Mutating a nanobody against an actinomycete acyltransferase

The target is an acyltransferase from Actinomycetes: MRLAQFIDLVDQDRYMAVVCRILSRAGVTVAGCPLWISPYVKWDIAYPGVITVGDRCVVSHDVVLLTHDFSLDRVAELKFGRSDREVVFRGPITIGDYAFIGQRAIVLPGVSIGPGSIVGAGSVVTRDVPAGILVAGNPARRISTTDEFWERRHERFVWQDRGTSRSSRGRYRLAQDGGDD

The starting nanobody, numbered sequentially like the target, is: QVQLVESGGGLVQAGDSLRVSCAGSGFTFRIYIMGWFRQAPGKEREFVASISSSGSTDYADSVRGRFTISRDNAESMMYLQMNSLKPEDTAVYYCAAGGAGSSLRLPLSLIVYWGQGTQVTVSS

The two are predicted to dock like this:
Amino acid sequence: MRLAQFIDLVDQDRYMAVVCRILSRAGVTVAGCPLWISPYVKWDIAYPGVITVGDRCVVSHDVVLLTHDFSLDRVAELKFGRSDREVVFRGPITIGDYAFIGQRAIVLPGVSIGPGSIVGAGSVVTRDVPAGILVAGNPARRISTTDEFWERRHERFVWQDRGTSRSSRGRYRLAQDGGDD
Amino acid sequence: QVQLVESGGGLVQAGDSLRVSCAGSGFTFRIYIMGWFRQAPGKEREFVASISSSGSTDYADSVRGRFTISRDNAESMMYLQMNSLKPEDTAVYYCAAGGAGSSLRLPLSLIVYWGQGTQVTVSS
Repeated sequence: MRLAQFIDLVDQDRYMAVVCRILSRAGVTVAGCPLWISPYVKWDIAYPGVITVGDRCVVSHDVVLLTHDFSLDRVAELKFGRSDREVVFRGPITIGDYAFIGQRAIVLPGVSIGPGSIVGAGSVVTRDVPAGILVAGNPARRISTTDEFWERRHERFVWQDRGTSRSSRGRYRLAQDGGDD
Repeated sequence: QVQLVESGGGLVQAGDSLRVSCAGSGFTFRIYIMGWFRQAPGKEREFVASISSSGSTDYADSVRGRFTISRDNAESMMYLQMNSLKPEDTAVYYCAAGGAGSSLRLPLSLIVYWGQGTQVTVSS
């Protein structure tokens, strides 16, 4: 992912092509064309095919996708004594088509993120997220459907041309003309 | 407003066929796993059939081979063709939308929207 960071500064379509190739070679199943995947996502790939990313999904900065859990090994040692063996849970993650995973969210092993769902920034997702549901919090819980969220909040959002930079470069240029679309 | 509206229920005789329909509105139909559930008087609601956005299907064993689920994403419609009906199929049939991951059995905890139901009565 480090090499892809330079490409992101120049051409986002080429960036996504490189990212998807790198993820596929790393064992991620890329099902279609993700809309955008941050170069700063932490990928915990326990085995090839353990993580699937869907078509037109977004995975934001600093998202952590976990597919191992060793936590019960400490409990096993308390219950059964010291051992040369350890306990672990390995579980797959699926990110559905059109899903949006907010910045700094953590997804636990075995979780499926339903198509068209939204994971709020900073959430810890411990259970499957149904299609078209907004979840947030730690642990993440249902807030609403995404349809209800659209009805409640869409007027706070603005329309812009696709491909407009999310970087500070875009911010620096807005001050020269008063148009907000 | 989100709506799932079933239609096509009625009274039929054992061995007959019946087709029930579900119309979705107010939401993005095509992203959901769609399904049929049924509930007989005094019994719990049970899974009947499901269909993914891409057309993959699953059926309860009690209806496999007799019932066919289908969907039309462009018209936001789902259908259940019920052949060789038995008195045991008598129930209120509910349209449902939900899902996560790859499981087509569509557990109740992953249902987001329910319809109001349509009665199917099969007389002997």

Every structure and binding effect described here is computed, not measured.

1. What does L110F do to the starting nanobody, whose CDR3 residue L110 rests against target P130? Prediction: Affinity falls in the model, and the mutant finds no reliable binding pose. A rigid aromatic ring may fit this proline less well than leucine does. The starting sequence remains the working design.

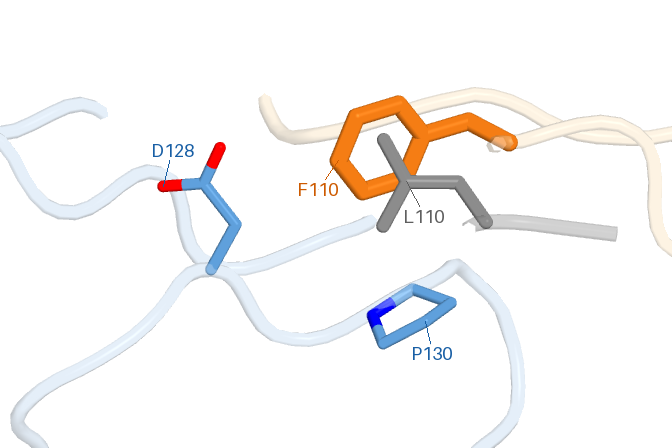
L110F near target D128 and P130, with the old side chain gray, the new one orange and target residues blue. Each close-up shows one of several predicted models, with close polar atoms joined by dashes; the discussion ignores those that don't recur across predictions.

2. How does the nanobody take I31L, G99A and V112F together? I31 in CDR1 lies against target P115. In CDR3, G99 hydrogen-bonds to target A131, backbone to backbone, and V112 contacts target I133. Prediction: Predicted binding is weaker, with no dependable pose, so the mutant is dropped. Added bulk at 99 or 112 could crowd the interface, though no single mutation can be blamed.

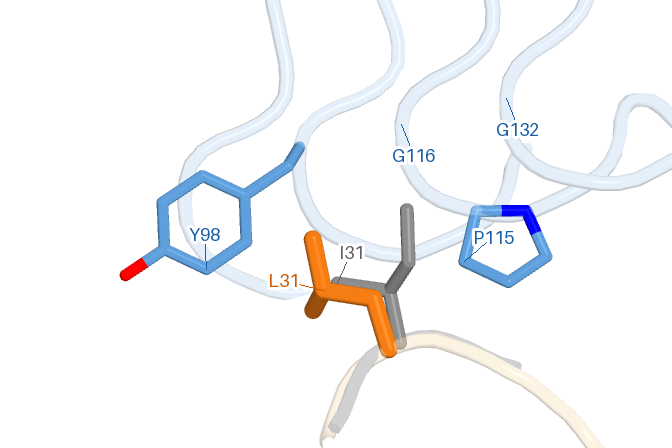
I31L overlaid on the earlier pose, with target Y98, P115, G116 and G132.

3. What about L110I with Y113W, both in CDR3? L110 contacts target P130, while Y113 lies on target T145 and hydrogen-bonds to target D147. Prediction: This is a predicted loss, and the working design stays. The mutant's placement is uncertain. Tryptophan lacks tyrosine's hydroxyl and isoleucine branches closer to the backbone than leucine, so either could spoil the fit.

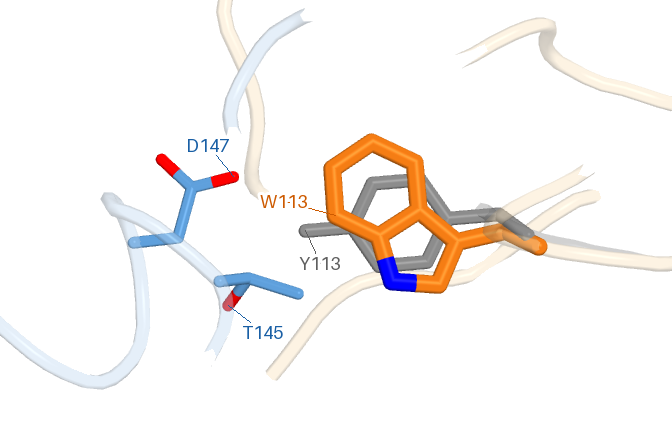
Y113W overlaid on the earlier pose, with target T145 and D147.

4. What follows from I31M and A100S, where I31 meets target P115 and A100, in CDR3, meets target S112? Prediction: Predicted affinity is lower, no convincing complex forms, and neither mutation is kept. Methionine's flexibility or serine's polarity may be a poor substitute for a compact nonpolar contact.

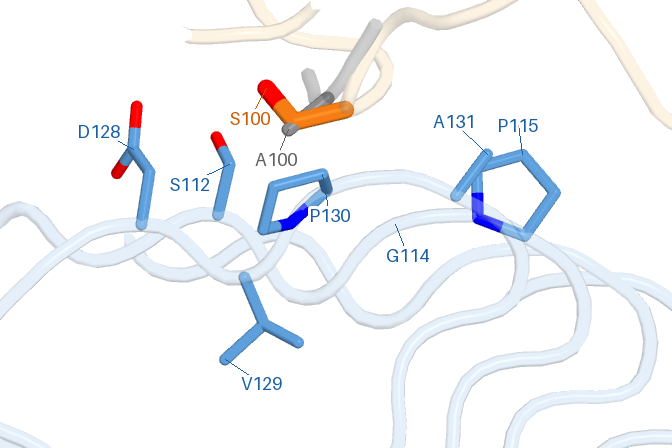
A100S among target residues including S112, P115, P130 and A131.

5. What happens with F27V, at a CDR1 position that only grazes target D147? Prediction: Predicted affinity rises, and this mutant becomes the working design. V27 still only grazes D147, but the nanobody's framework residue V2 now packs against that aspartate, and its T28 hydrogen-bonds to it through both backbone and side chain. Removing the ring probably lets these neighbors settle closer.

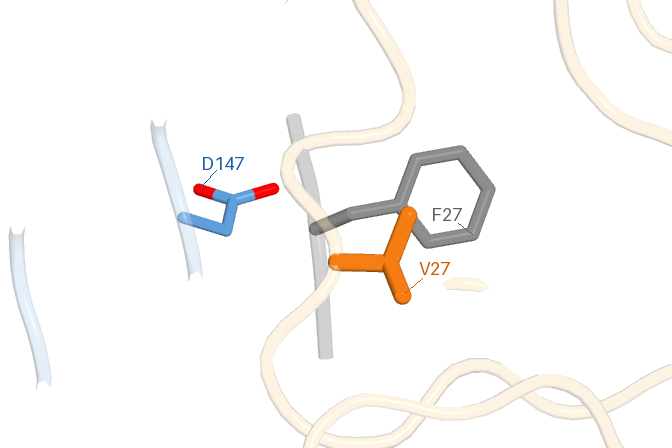
F27V beside target D147.

6. How do V27I and G101S compare with that design? V27 has slight contact with target D147, as G101 in CDR3 has with target S112. Prediction: Predicted binding is weaker, so V27 and G101 stay. The new residues remain marginal contacts, while the nanobody's T28 loses its backbone hydrogen bond to D147. A small shift in CDR1 may be responsible, but either mutation could contribute.

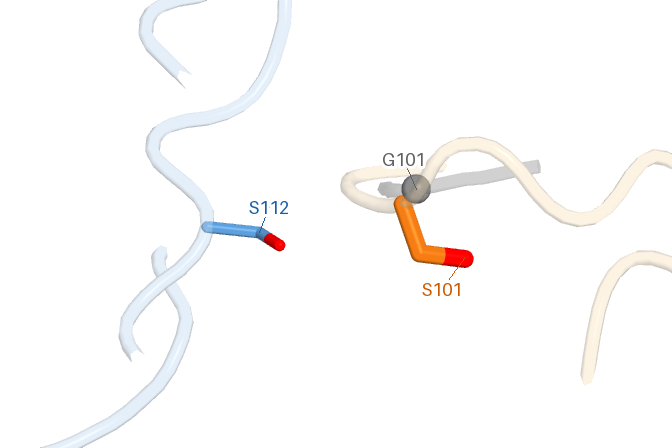
G101S beside target S112.

7. What is the effect of T28W, G99R and Y113W? T28 hydrogen-bonds to target D147, G99 bonds to the backbone of target A131, and Y113 now both packs against and hydrogen-bonds to target T145. Prediction: Predicted affinity falls sharply, no pose is trustworthy, and the mutant is discarded. Large side chains replace residues that all make hydrogen bonds, so crowding and lost polar contacts are both plausible causes.

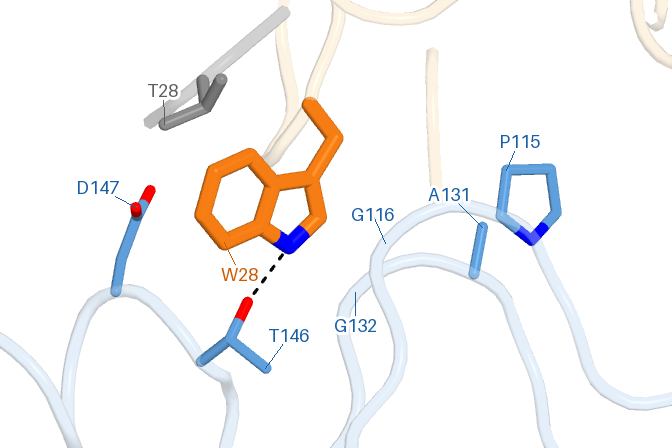
T28W with nearby target residues, including P115, G132, T146 and D147.

8. Where do G26P, T28I and L110P lead? G26 in CDR1 brushes target D147, T28 hydrogen-bonds to it, and L110 rests on target P130. Prediction: They bring a large predicted loss, without a settled pose, and are not kept. Isoleucine cannot supply threonine's hydroxyl, and the prolines may force their loops out of shape.

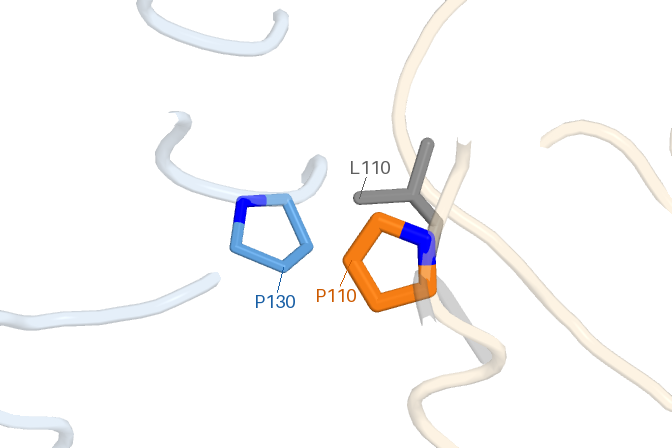
L110P overlaid on the earlier pose, with target P130.

9. What does Y32R do by itself, given that Y32 in CDR1 lies against target A131 and G132? Prediction: Predicted binding is much weaker, and Y32 stays. The mutant has no reliable pose. Those small target residues leave backbone accessible, a surface that a flat ring probably covers better than a flexible, charged arginine.

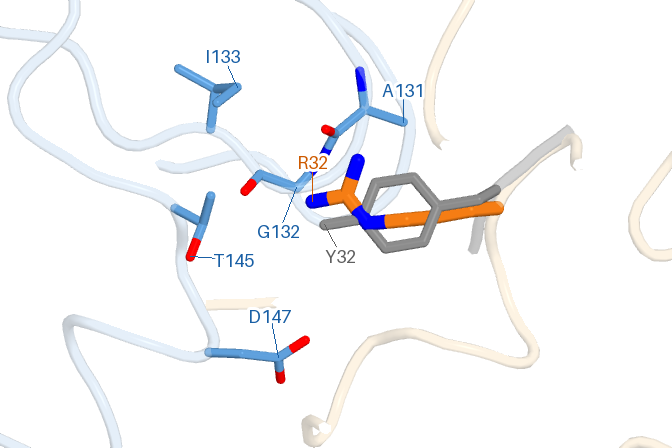
Y32R overlaid on the earlier pose, with target A131, G132, I133, T145 and D147.

10. How does the combination G26P, R30P and Y113F fare? In CDR1, G26 skims target D147 and R30 skims target Y98, while Y113 contacts and hydrogen-bonds to target T145. Prediction: Predicted affinity is far lower, and the working design is unchanged. No clear binding arrangement emerges. The prolines could distort CDR1, and phenylalanine lacks the hydroxyl, but these effects cannot be separated.

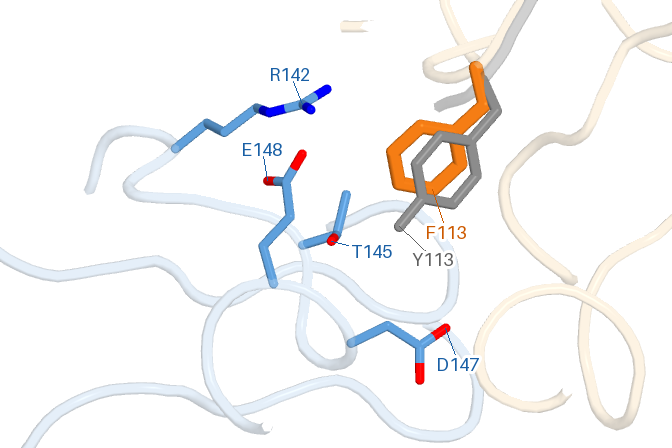
Y113F overlaid on the earlier pose, with target R142, T145, D147 and E148.

11. What comes of S53R with V112T? S53 in CDR2 has no lasting contact with the target, and V112 packs against target I133. Prediction: The result is a large predicted gain, and both mutations enter the working design. R53 forms a salt bridge with target D97 and leans on target P115. T112 keeps the I133 contact, adds target T145 and hydrogen-bonds to the backbone of target A131. Arginine offers reach and a complementary charge, while threonine adds a hydroxyl to a valine-like shape. Together these seem to outweigh the loss of T28's backbone bond to target D147 and I31's contact with target G116.

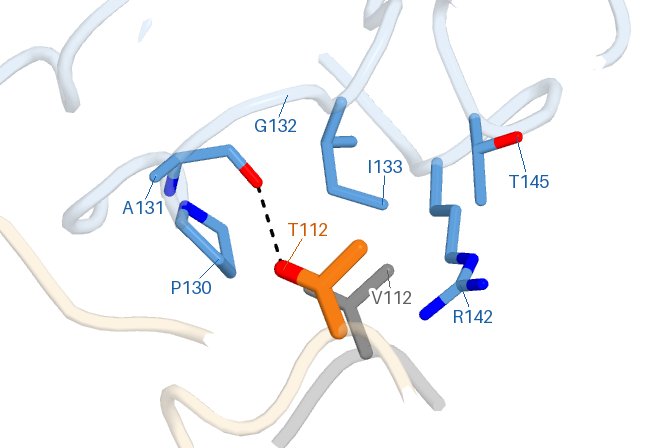
V112T among target P130, A131, G132, I133, R142 and T145.

12. What if I31L, R53S and T112F are made next? I31 contacts target P115, R53 pairs with target D97 and touches P115, and T112 bonds to target A131 while packing against target I133 and T145. Prediction: Predicted affinity drops steeply, so the mutant is set aside. The nanobody binds in a different pose. L31 meets target S112, D128 and P130 and makes a backbone bond with A131, F112 moves to target P115 and G116, and S53 has no steady partner. These contacts apparently cannot replace the salt bridge and threonine's hydrogen bond.

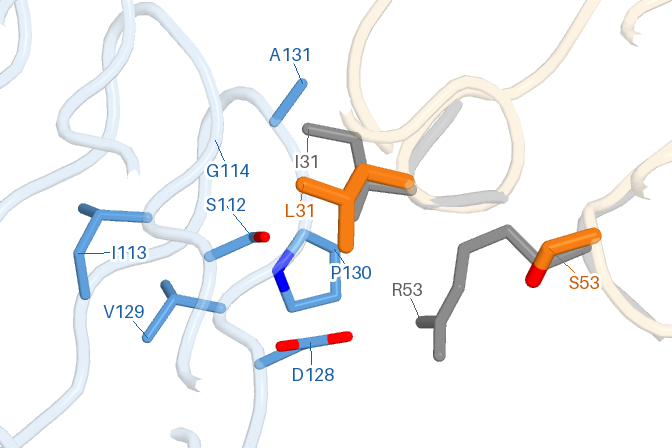
I31L and R53S, with the old binder overlaid on the new pose, near target residues including S112, D128, P130 and A131.

13. What do R30W, S54N and L108R change? R30 now packs against and hydrogen-bonds to target Y98, whereas S54 in CDR2 and L108 in CDR3 have no persistent target contact. Prediction: Predicted binding is stronger, and all three are carried forward. W30 packs against Y98 without the hydrogen bond, and N54 and R108 still have no steady partner. Contact between aromatic rings may help, but the contacts alone do not explain the gain or show which mutation supplies it.

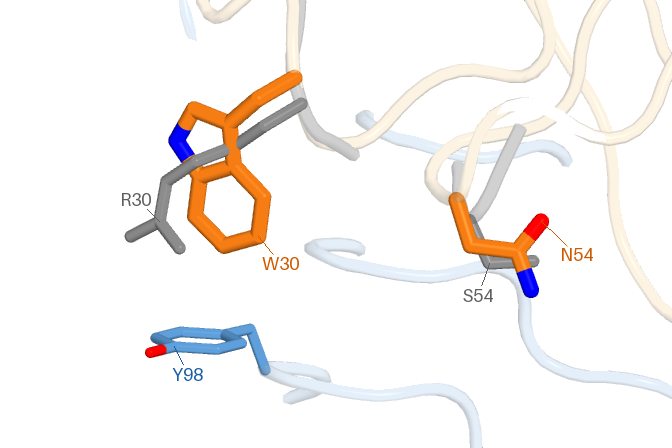
R30W and S54N, with target Y98.

14. What is the effect of G99W alone, at the glycine whose backbone bonds to that of target A131? Prediction: Predicted affinity is much lower, no dependable pose is found, and G99 is retained. The close approach of the two backbones probably leaves little room for a side chain. That would also fit the earlier mutants carrying alanine or arginine here.

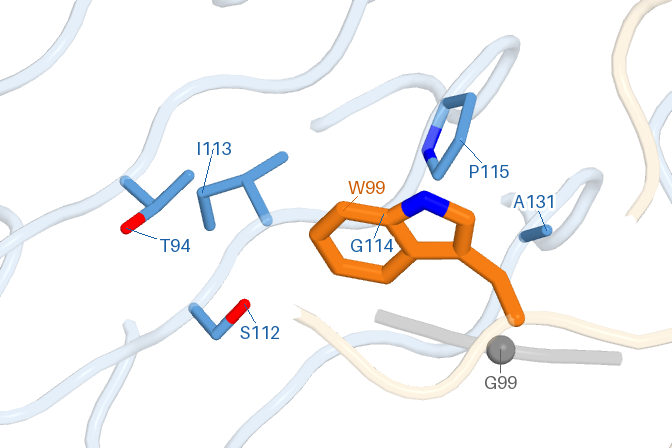
G99W near target T94, S112, I113, G114, P115 and A131.

15. How does the working design respond to Y32L, A100M and G101L? Y32 covers target A131 and G132. A100 lightly touches target S112, G114, P115, V129 and P130, and G101 brushes the same serine. Prediction: A large predicted loss follows, with the placement unresolved, and the mutant is dropped. Light contacts need not mean spare room, so the longer CDR3 side chains may collide with the target. Losing the Y32 ring could also matter.

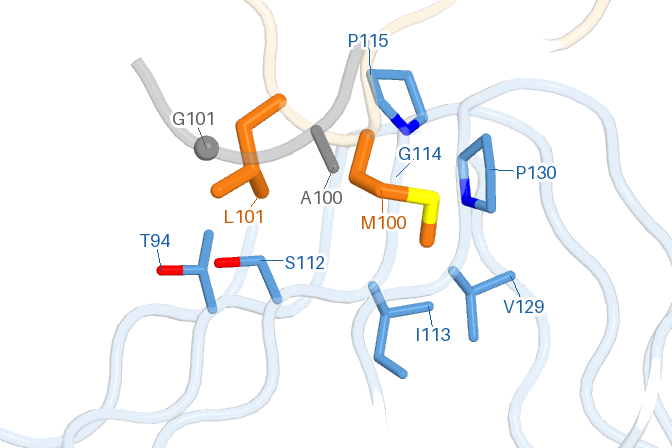
A100M and G101L overlaid on the earlier pose, with target residues including S112, G114, P115 and P130.

16. What about I31A and Y113R, where I31 rests on target P115 and Y113 packs against and bonds to target T145? Prediction: Predicted binding is far weaker, leaving the working design as it is. The complex has no convincing pose. Alanine may be too short to cover the proline, and arginine may not reproduce tyrosine's flat contact.

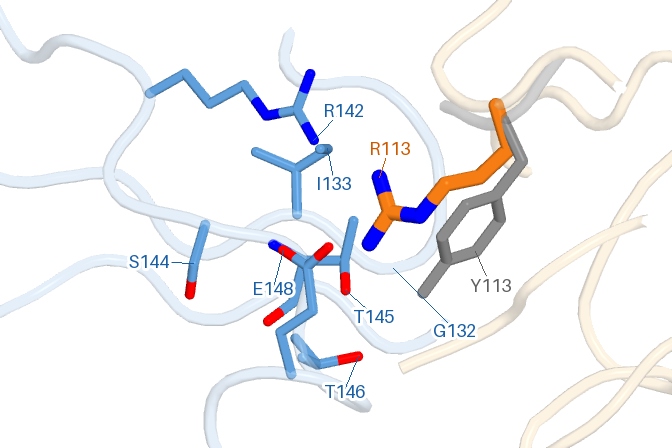
Y113R overlaid on the earlier pose, with target residues including I133, R142, T145 and E148.

17. What happens with G98S and A100D in CDR3? G98 just reaches target A131, and A100 skims target S112, G114, P115, V129 and P130. Prediction: Predicted affinity falls a long way, no reliable pose remains, and neither mutation is adopted. Aspartate would put a charge against a largely nonpolar patch, and serine may restrict the backbone beside the nanobody's G99.

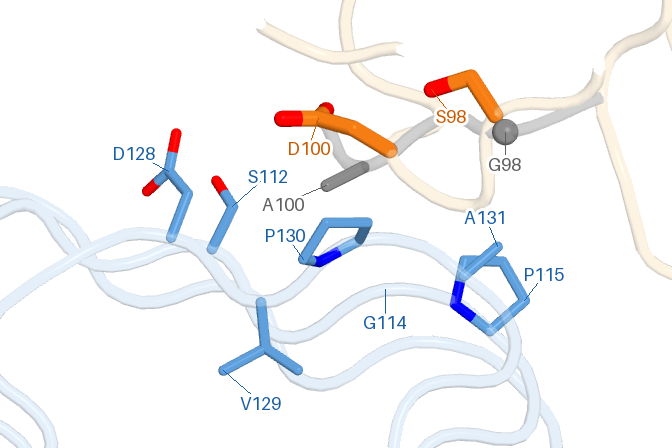
A100D and G98S overlaid on the earlier pose, with target residues including S112, P115, V129, P130 and A131.

18. How do G26H, S109F and L110V fare? G26 grazes target D147, while in CDR3 S109 grazes target P130 and L110 packs against it. Prediction: The predicted loss is large, the pose is uncertain, and the mutant is not kept. Valine may fall short of the proline, and either new ring could crowd its surroundings.

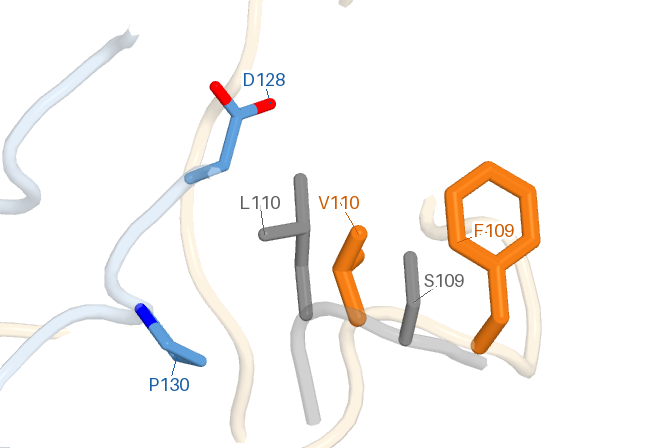
L110V and S109F overlaid on the earlier pose, with target D128 and P130.

The best design overall is mutant 13, which carries F27V, R30W, S53R, S54N, L108R and V112T. Its predicted affinity is far higher than the starting nanobody's, and its interface is modelled with confidence: QVQLVESGGGLVQAGDSLRVSCAGSGVTFWIYIMGWFRQAPGKEREFVASISRNGSTDYADSVRGRFTISRDNAESMMYLQMNSLKPEDTAVYYCAAGGAGSSLRLPRSLITYWGQGTQVTVSS

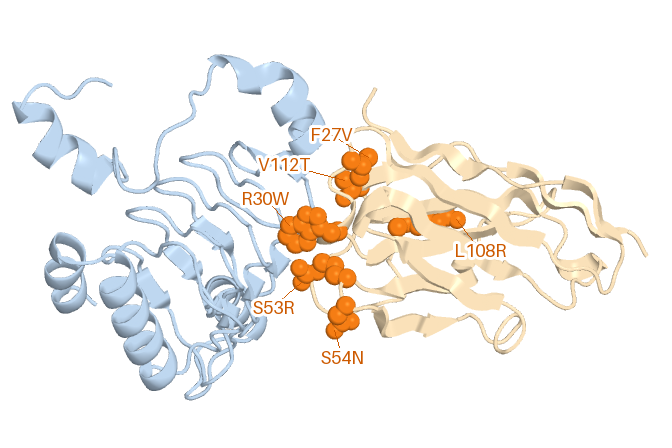
The whole final complex, with the target pale blue, the binder pale orange and side chains that differ from the start as orange spheres.

What does this target want from a binder? The predictions favor close contact with the target loop around P130, A131 and G132. The nanobody supplies glycine at 99 for a backbone hydrogen bond, tyrosine at 32 for flat packing, leucine at 110 against the proline, and threonine at 112 to bond to A131 while touching target I133 and T145.

Around target D97, Y98 and P115, they favor a long positive side chain at nanobody position 53, an aromatic ring at 30 and isoleucine at 31, although R53 and W30 each arrived with other mutations. Around target T145 and the acidic helix, they favor hydroxyl groups on the nanobody: Y113 for T145, and T28, which in the final design again bonds to D147 through both backbone and side chain. Valine at 27 appears to make room for this and for V2, which packs against target D147, E148 and E151.

The predictions argue most directly against tryptophan at nanobody position 99, arginine at 32 and phenylalanine at 110, each tested alone. Combined mutants also suggest avoiding bulk or charge at 100, larger residues at 98 and 101, prolines in the contacting loops, and replacements for T28 or Y113.